# Mutational analysis of a nanobody designed against RelE

The target was the bacterial addiction module toxin RelE: MAKKYVVVITPSAQKDLNEIKSYFTNVLKTSSNSVFEKFLEQVRILKNHPFTYSVHQDPLLKLIGYRVIPIDNYLMFYVVRGNVVQIHRVLYAKRNYMLLLGFEK

The starting nanobody, numbered sequentially like the target, was: QVQLVESGGGLVQAGGSLRLSCAASGSTFSLFVMGWYRQAPGKERELVAAIRVGDGSTYYADSVKGRFTISRDNAKNTVYLQMNSLKPEDTAVYYCAAFDDLKGFAYWGQGTQVTVSS

Backbone model:
């Protein structure tokens, strides 16, 4: 039997996705459909293969259990908790994501 | 908003011991990953030790393994750093940090000074 995981988008990740959509609409004046289609494809893959990406090398992110998927210019941060995959953040790859996660001042 | 209060810093002779405490406000303590960073003058901040409160998993920097122990007291929403066999190189401001798993970001305390004299 194929192993299946439940994928959950946390409130923080949903906020990130809303900000990305708003950025495309309001600043770039273009559609975010392509980025969101790629995001949904990764969600589908995570339902069956959540361990394809290794845990992050930063010691604190490793203890949290963060794995990172690049999607265009964005990074999707997720953890596996039992049979649940929790998507925590979707952040622009060139930003200081350690600052955005609150680990820097 | 989570608030972190550090205590237990001070001046100690080399070879001595100190215990740092970090009390966290809020009902989500069991979901935190908590840890201690330190920063010496002119140095970058480094992670010293961390604990995932929910399952007790720990991390230690190589420079403190065997000398420092991180632990938790869920009844008091508090994490402790027991620092033994202290060396002058351990002199730094020690900062408590807590990562809220549900919110996906970290909170910081104000810091407590540890000074180890030779």
């Amino acid at each position: 039997m194929a192993k299946k995981y439940v994928v959950v988008i946390t409130p923080s990740a949903q906020k990130d996705l809303n900000e990305i959509k708003s950025y495309f609409t309001n600043v770039l004046k273009t559609s975010s459909n392509s980025v969101f289609e790629k995001f949904l494809e990764q969600v589908r893959i995570l339902k069956n293969h959540p361990f394809t990406y290794s845990v992050h090398q930063d010691p604190l992110l490793k203890l949290i259990g963060y794995r990172v998927i690049p999607i265009d210019n964005y990074l999707m941060f997720y953890v596996v908790r039992g049979n649940v995959v929790q998507i925590h953040r979707v952040l622009y790859a060139k930003r200081n994501y350690m600052l955005l996660l609150g680990f820097e001042k | 908003q989570v608030q972190l209060v550090e205590s237990g810093g001070g001046l100690v002779q080399a070879g001595g011991s100190l215990r740092l405490s970090c009390a966290a406000s809020g009902s989500t303590f069991s979901l935190f990953v908590m840890g201690w960073y330190r920063q010496a003058p002119g140095k970058e901040r480094e992670l010293v030790a961390a604990i995932r409160v929910g399952d007790g998993s720990t991390y230690y920097a190589d420079s403190v393994k065997g000398r420092f122990t991180i632990s938790r007291d869920n009844a008091k929403n508090t994490v402790y750093l027991q620092m033994n066999s202290l060396k002058p190189e351990d002199t730094a401001v020690y900062y408590c940090a807590a990562f809220d798993d549900l919110k996906g970001f970290a909170y910081w305390g104000q810091g407590t000074q540890v000074t180890v004299s030779s």

All structures and all shifts in binding came from computation, and none was measured experimentally.

## 1. K103P

Lys103, in the nanobody's CDR3, hydrogen-bonded through its backbone to RelE Ser12. The predicted effect of proline was negative, and the starting design remained the parent sequence. No reliable complex was modelled. Proline lacks an amide hydrogen and restricts the backbone, either of which may have disturbed this contact.

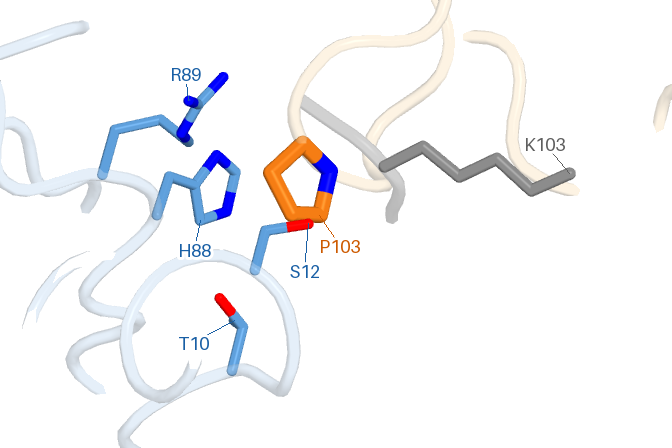
K103P, with the old side chain gray, the new one orange, and RelE Thr10, Ser12, His88 and Arg89 blue. Only one of the repeated predictions is pictured each time, with dashes for its possible hydrogen bonds; the discussion ignores those that don't recur across predictions.

## 2. S57V

Valine replaced CDR2 Ser57, which only grazed RelE Leu63. The candidate came out ahead in the prediction and became the parent sequence. Val57 packed against Leu63, plausibly a better hydrophobic match. Nanobody Phe32 gained contact with RelE Ile64 and Arg81, while nanobody Arg52 lost its hydrogen bond to the Ile64 backbone and its potentially repulsive proximity to Arg81.

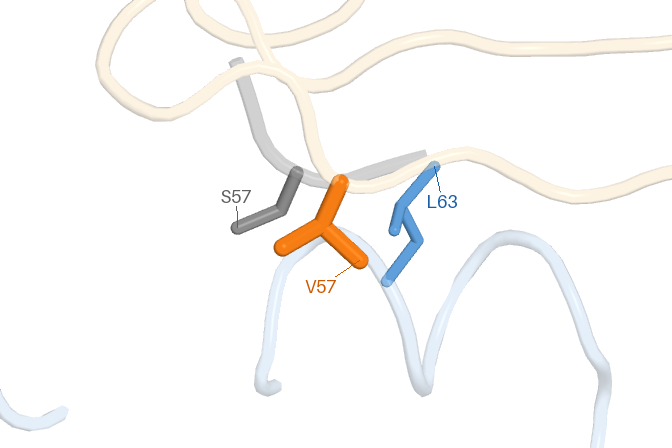
S57V beside RelE Leu63.

## 3. R52S/F99L

CDR2 Arg52 now hydrogen-bonded to the backbone of RelE Leu63, and CDR3 Phe99 lay against RelE Ile64, Tyr66 and Phe103. Shortening both was expected to reduce affinity greatly, and the pair was discarded. No dependable binding mode emerged. Serine probably could not reach the Leu63 backbone, although this candidate did not separate the mutations' effects.

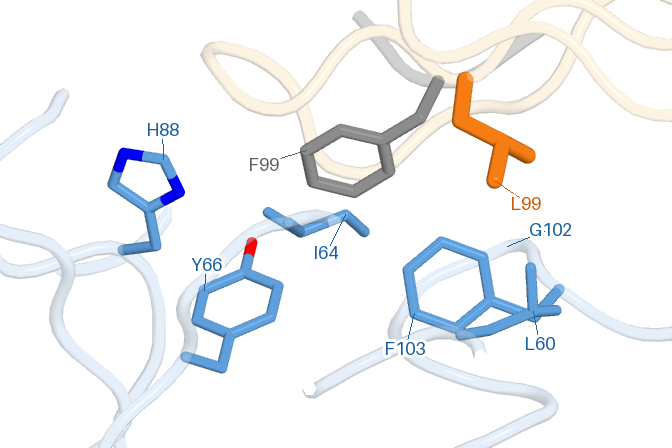
F99L with RelE Leu60, Ile64, Tyr66, His88, Gly102 and Phe103.

## 4. R52T/K103R

These mutations altered nanobody Arg52, bonded to the RelE Leu63 backbone, and nanobody Lys103, whose backbone bonded to RelE Ser12. The candidate fell far behind in the prediction and was dropped. Its placement on RelE was uncertain. Because K103R preserved charge, the lost reach at position 52 was a plausible but unproven cause.

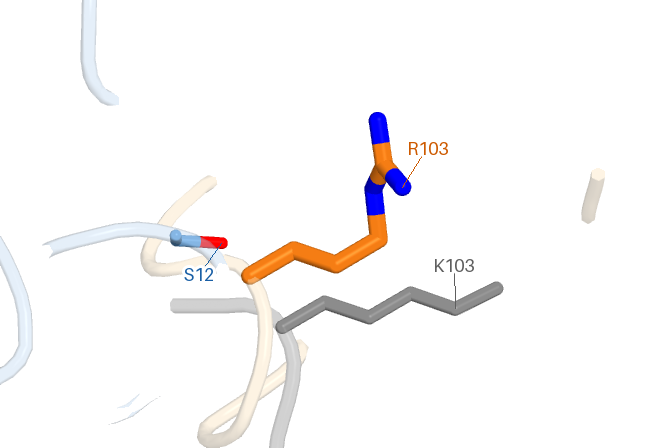
K103R beside RelE Ser12.

## 5. A106V

CDR3 Ala106 shared a backbone hydrogen bond with RelE Leu101 and rested against RelE Gly102 and Phe103. Valine was essentially neutral in the prediction, so alanine stayed. Val106 kept the packing but lost the bond. Nanobody Phe99 also reached RelE His88, while framework Tyr37 left RelE Leu60, suggesting that gains and losses cancelled.

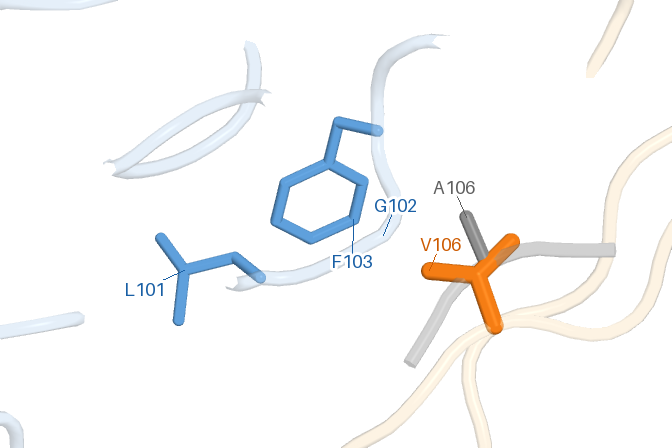
A106V with RelE Leu101, Gly102 and Phe103.

## 6. F32T/F99L

Two aromatic residues were replaced: CDR1 Phe32, which contacted RelE Ile64 and Arg81, and CDR3 Phe99, which contacted RelE Ile64, Tyr66 and Phe103. The predicted effect was positive, and both mutations were carried forward.

Thr32 only brushed Arg81, and Leu99 retained just Ile64. However, nanobody Asp101 gained packing against RelE Gln86, and the nanobody Lys103 backbone bonded to RelE Thr10 and the Ser12 backbone. Nanobody Ala106 lost its packing, and framework Trp108 its bond to RelE Gly102. Smaller side chains may have let CDR3 settle more favorably, though this comparison credited neither mutation alone.

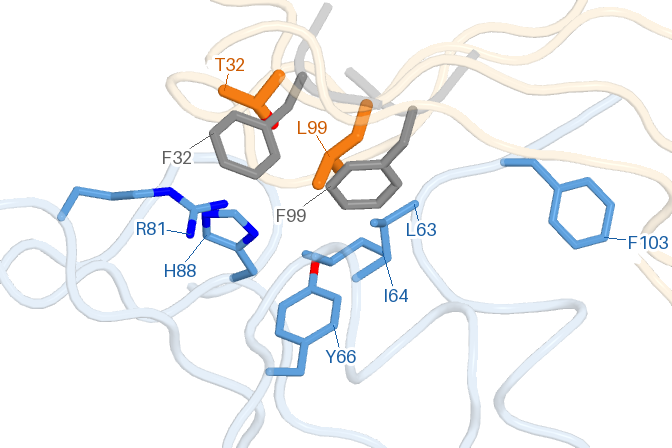
F32T/F99L with RelE Leu63, Ile64, Tyr66, Arg81, His88 and Phe103.

## 7. G104F

CDR3 Gly104 lightly touched RelE Thr10, Ser12, His88 and Arg89. Phenylalanine had a strongly negative predicted effect and was rejected. No convincing complex was obtained, probably because the loop passed too close to RelE to admit a ring.

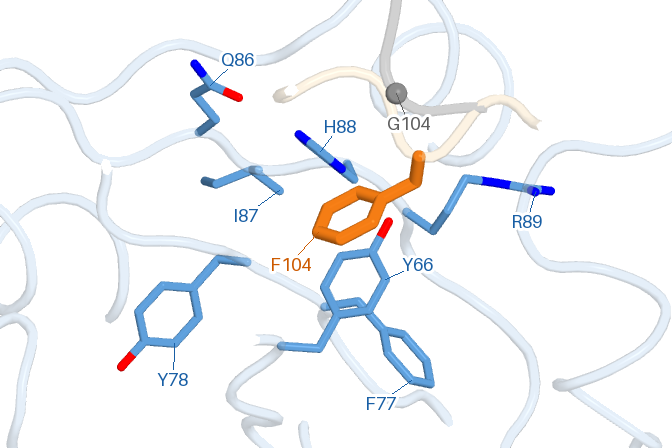
G104F overlaid on the earlier pose, with RelE residues including Tyr66, Gln86, His88 and Arg89.

## 8. G104W

Tryptophan replaced the same glycine, beside RelE Thr10, Ser12, His88 and Arg89. Affinity was expected to fall sharply, leaving the parent sequence unchanged. The nanobody could not be placed reliably, consistent with crowding or with a backbone conformation that only glycine readily adopts.

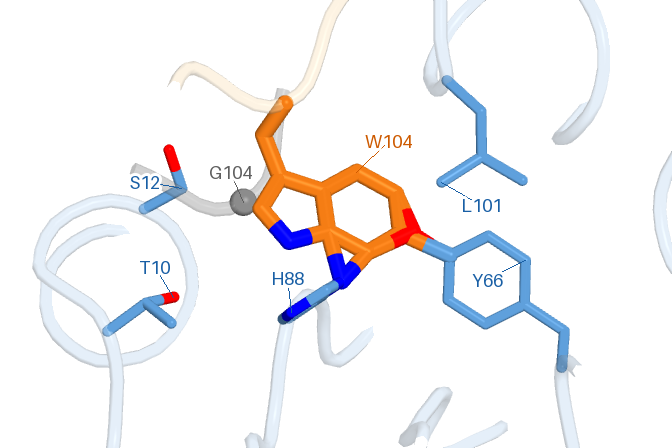
G104W with RelE Thr10, Ser12, Tyr66, His88 and Leu101.

## 9. A50L

CDR2 Ala50 made glancing contact with RelE Leu60 and Leu63. The leucine candidate came out far behind in the prediction and was set aside. Leu50 packed against both target leucines, but nanobody Lys103 lost its bond to RelE Thr10. The extra bulk may have shifted the nanobody, buying local contact at the expense of overall fit.

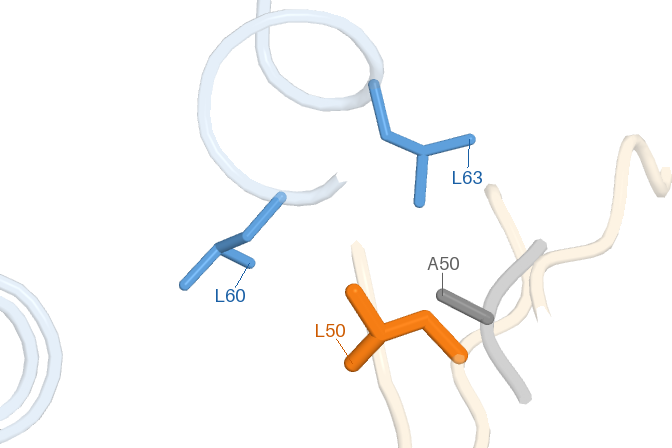
A50L beside RelE Leu60 and Leu63.

## 10. R52K

Nanobody Arg52 both packed against RelE Leu63 and bonded to its backbone. Lysine was expected to reduce affinity substantially, so arginine was retained. Lys52 kept only the packing, and the bond from nanobody Lys103 to RelE Thr10 disappeared. Framework Tyr37 met RelE Phe103, while framework Arg45 pressed against the like-charged RelE Lys105. Arginine's hydrogen-bonding geometry apparently mattered beyond its charge.

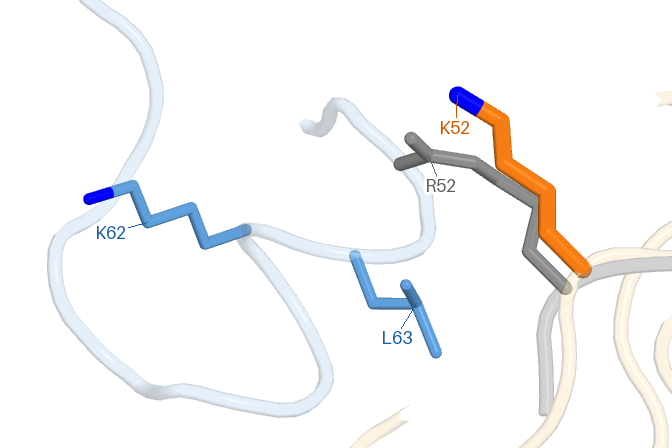
R52K with RelE Lys62 and Leu63.

## 11. D101E

CDR3 Asp101 formed a salt bridge with RelE Arg81, packed against RelE Gln86 and bonded through its backbone to RelE His88. With glutamate the predicted effect was strongly negative, and the mutation was abandoned. No trustworthy pose resulted, suggesting that an extra methylene misplaced the carboxylate.

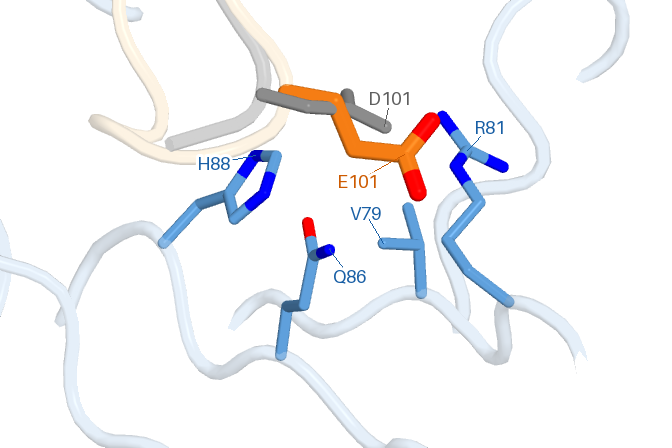
D101E overlaid on the earlier pose, with RelE Val79, Arg81, Gln86 and His88.

## 12. V33E

Glutamate replaced CDR1 Val33, which sat against RelE Ile64. The prediction put this candidate far behind, and valine stayed. The complex was poorly defined, perhaps reflecting the cost of burying a charge against a hydrophobic surface.

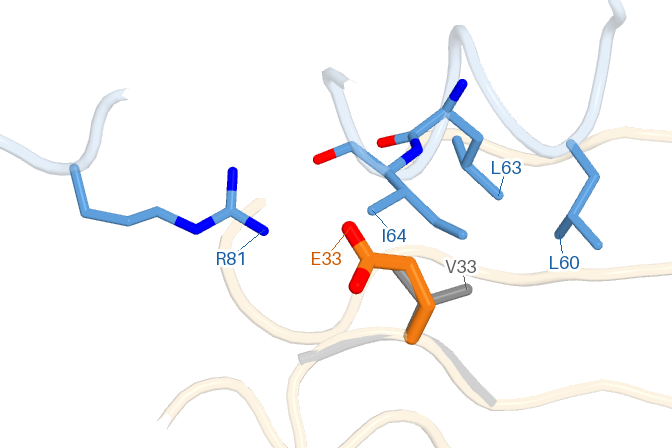
V33E overlaid on the earlier pose, with RelE Leu60, Leu63, Ile64 and Arg81.

## 13. F105T

CDR3 Phe105 lay in light contact with RelE Ser12 and Gly102. Threonine was expected to enhance affinity and entered the parent sequence. Thr105 packed against Ser12, although nanobody Asp101 lost its backbone bond to RelE His88. A compact polar side chain probably suited the nearby hydroxyl and backbone groups better than a largely unused ring.

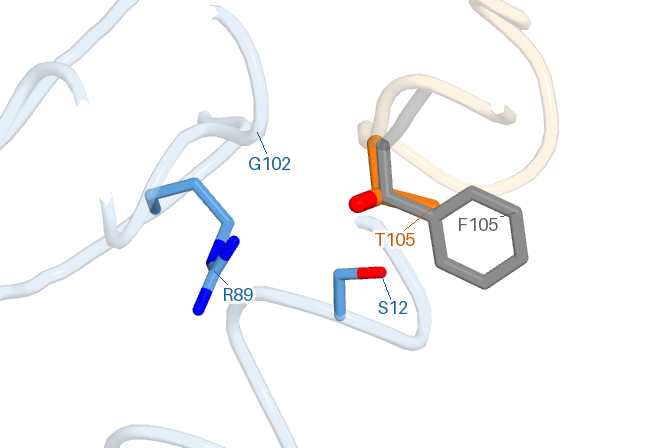
F105T with RelE Ser12, Arg89 and Gly102.

## 14. G104A

Alanine added a methyl group at nanobody Gly104, which skirted RelE Thr10, Ser12, Tyr66, His88 and Arg89. The predicted effect was large and negative, so glycine remained. Ala104 packed against His88 and Arg89, but nanobody Lys103 lost its bond to the Ser12 backbone. Among other shifts, nanobody Asp101 moved its packing from RelE Gln86 to His88. Even a methyl seemed enough to displace the loop.

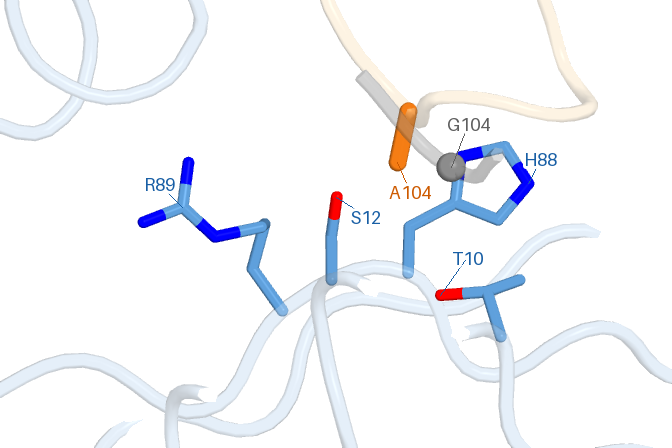
G104A with RelE Thr10, Ser12, His88 and Arg89.

## 15. L99F

This mutation restored phenylalanine at nanobody Leu99, which contacted RelE Ile64. The reversion finished far behind in the prediction and was not adopted. The ring additionally reached RelE Tyr66, His88 and Phe103, yet nanobody Leu47 lost RelE Leu60, nanobody Asp101 lost RelE Gln86, and nanobody Lys103 lost its bond to the RelE Ser12 backbone. Leucine itself was therefore favored in this background, probably because it let the surrounding interface seat properly.

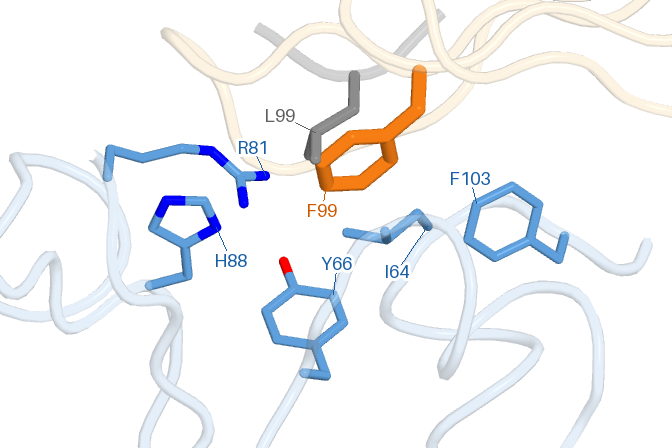
L99F with RelE Ile64, Tyr66, Arg81, His88 and Phe103.

## 16. A50R

Arginine replaced nanobody Ala50, at the edge of RelE Leu60 and Leu63. It was expected to reduce affinity severely and was discarded. No credible binding mode was found. As with leucine, size was the likely obstacle, here compounded by charge in a hydrophobic patch.

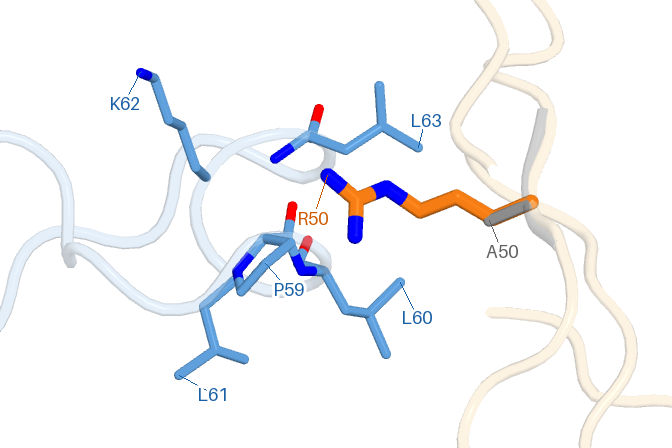
A50R overlaid on the earlier pose, with RelE Pro59 through Leu63.

## 17. G104D

Nanobody Gly104, still close to RelE Thr10, Ser12, Tyr66, His88 and Arg89, became aspartate. The candidate trailed far behind in the prediction and was dropped. Its position was unresolved. Any attraction to Arg89 was presumably outweighed by this site's intolerance of side chains.

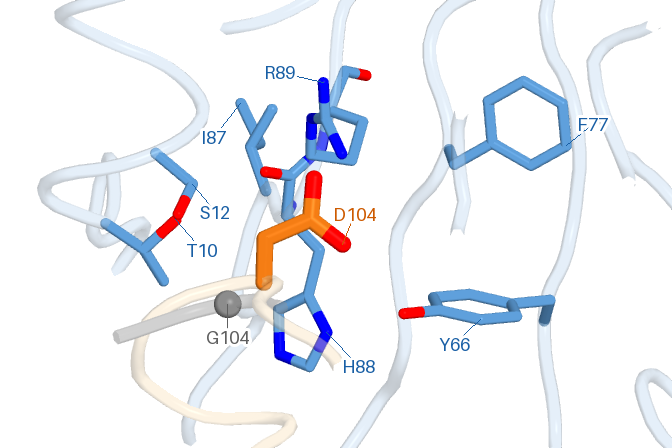
G104D overlaid on the earlier pose, with RelE residues including Thr10, Ser12, His88 and Arg89.

## 18. V53L

CDR2 Val53 had no persistent contact with RelE. Leucine came out ahead in the prediction and was carried forward. Leu53 likewise made no lasting contact, so the interface did not explain the gain.

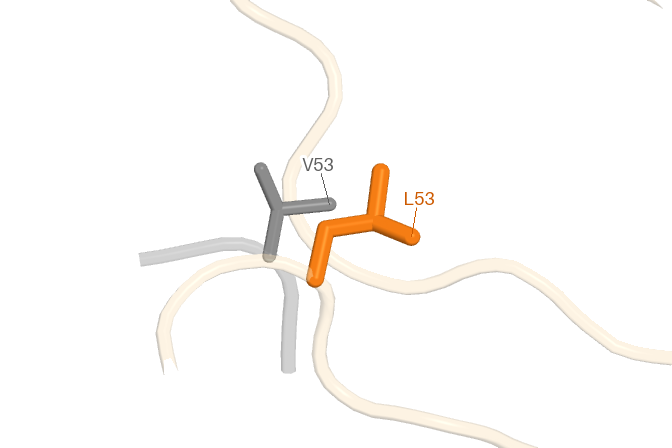
V53L, with no RelE residue near enough to be drawn.

## 19. D101H

Histidine replaced nanobody Asp101, which paired with RelE Arg81 and rested against RelE Gln86. The predicted effect was strongly negative, and aspartate was kept. No reliable complex emerged. Together with the glutamate result, this suggested that the salt bridge needed both negative charge and a short side chain.

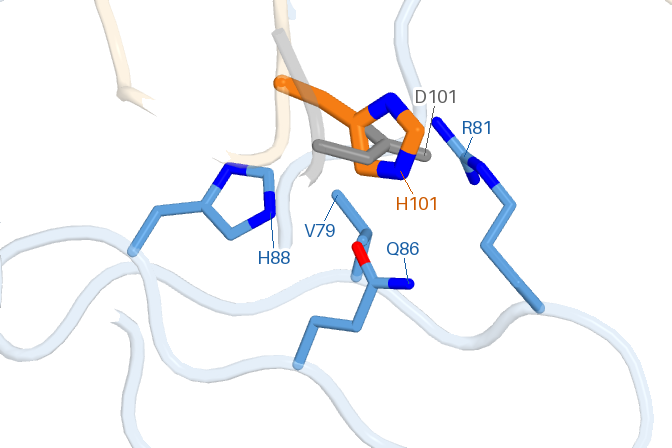
D101H with RelE Val79, Arg81, Gln86 and His88.

## The final design and the preferences of RelE

The best design carried F32T/V53L/S57V/F99L/F105T and came out far ahead of the start in the prediction, with a confidently modelled interface. Its sequence was: QVQLVESGGGLVQAGGSLRLSCAASGSTFSLTVMGWYRQAPGKERELVAAIRLGDGVTYYADSVKGRFTISRDNAKNTVYLQMNSLKPEDTAVYYCAALDDLKGTAYWGQGTQVTVSS

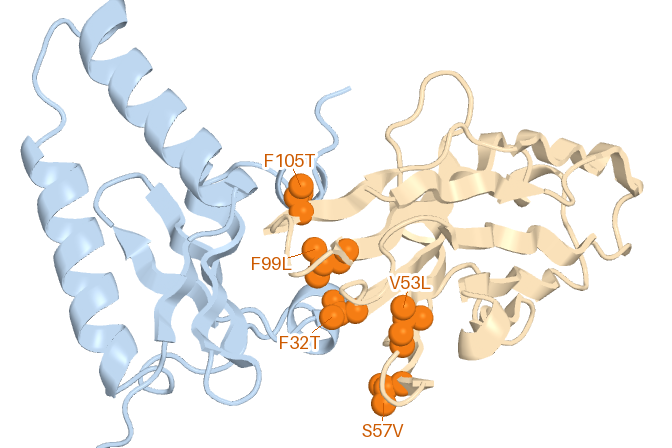
The final complex, with RelE pale blue, the nanobody pale orange and side chains differing from the start as orange spheres.

The predictions favored hydrophobic cover for the RelE helix bearing Pro59, Leu60, Leu63 and Ile64, supplied by nanobody Tyr59, Leu47, Val57, Val33 and Leu99. Nanobody Arg52 added a bond to that helix's backbone. Nanobody Tyr37, Arg45, Ala106 and Trp108 covered another patch, formed by RelE Met98, Leu101 and Phe103.

In CDR3, the predictions favored precise polar contacts: Asp101 paired with RelE Arg81, and the Lys103 backbone bonded to RelE Ser12. In the final model, the small, polar nanobody Thr105 also hydrogen-bonded to RelE Arg89 and the backbone of RelE Leu100 through Gly102.

On the nanobody, the predictions disfavored every side chain tried at position 104, bulk at 50, aromatic rings at 99 and 105, negative charge at 33, proline at 103, and even conservative replacements of Arg52 or Asp101. Overall, they favored compact side chains that preserved the close approach of CDR3 over larger ones that merely added contacts.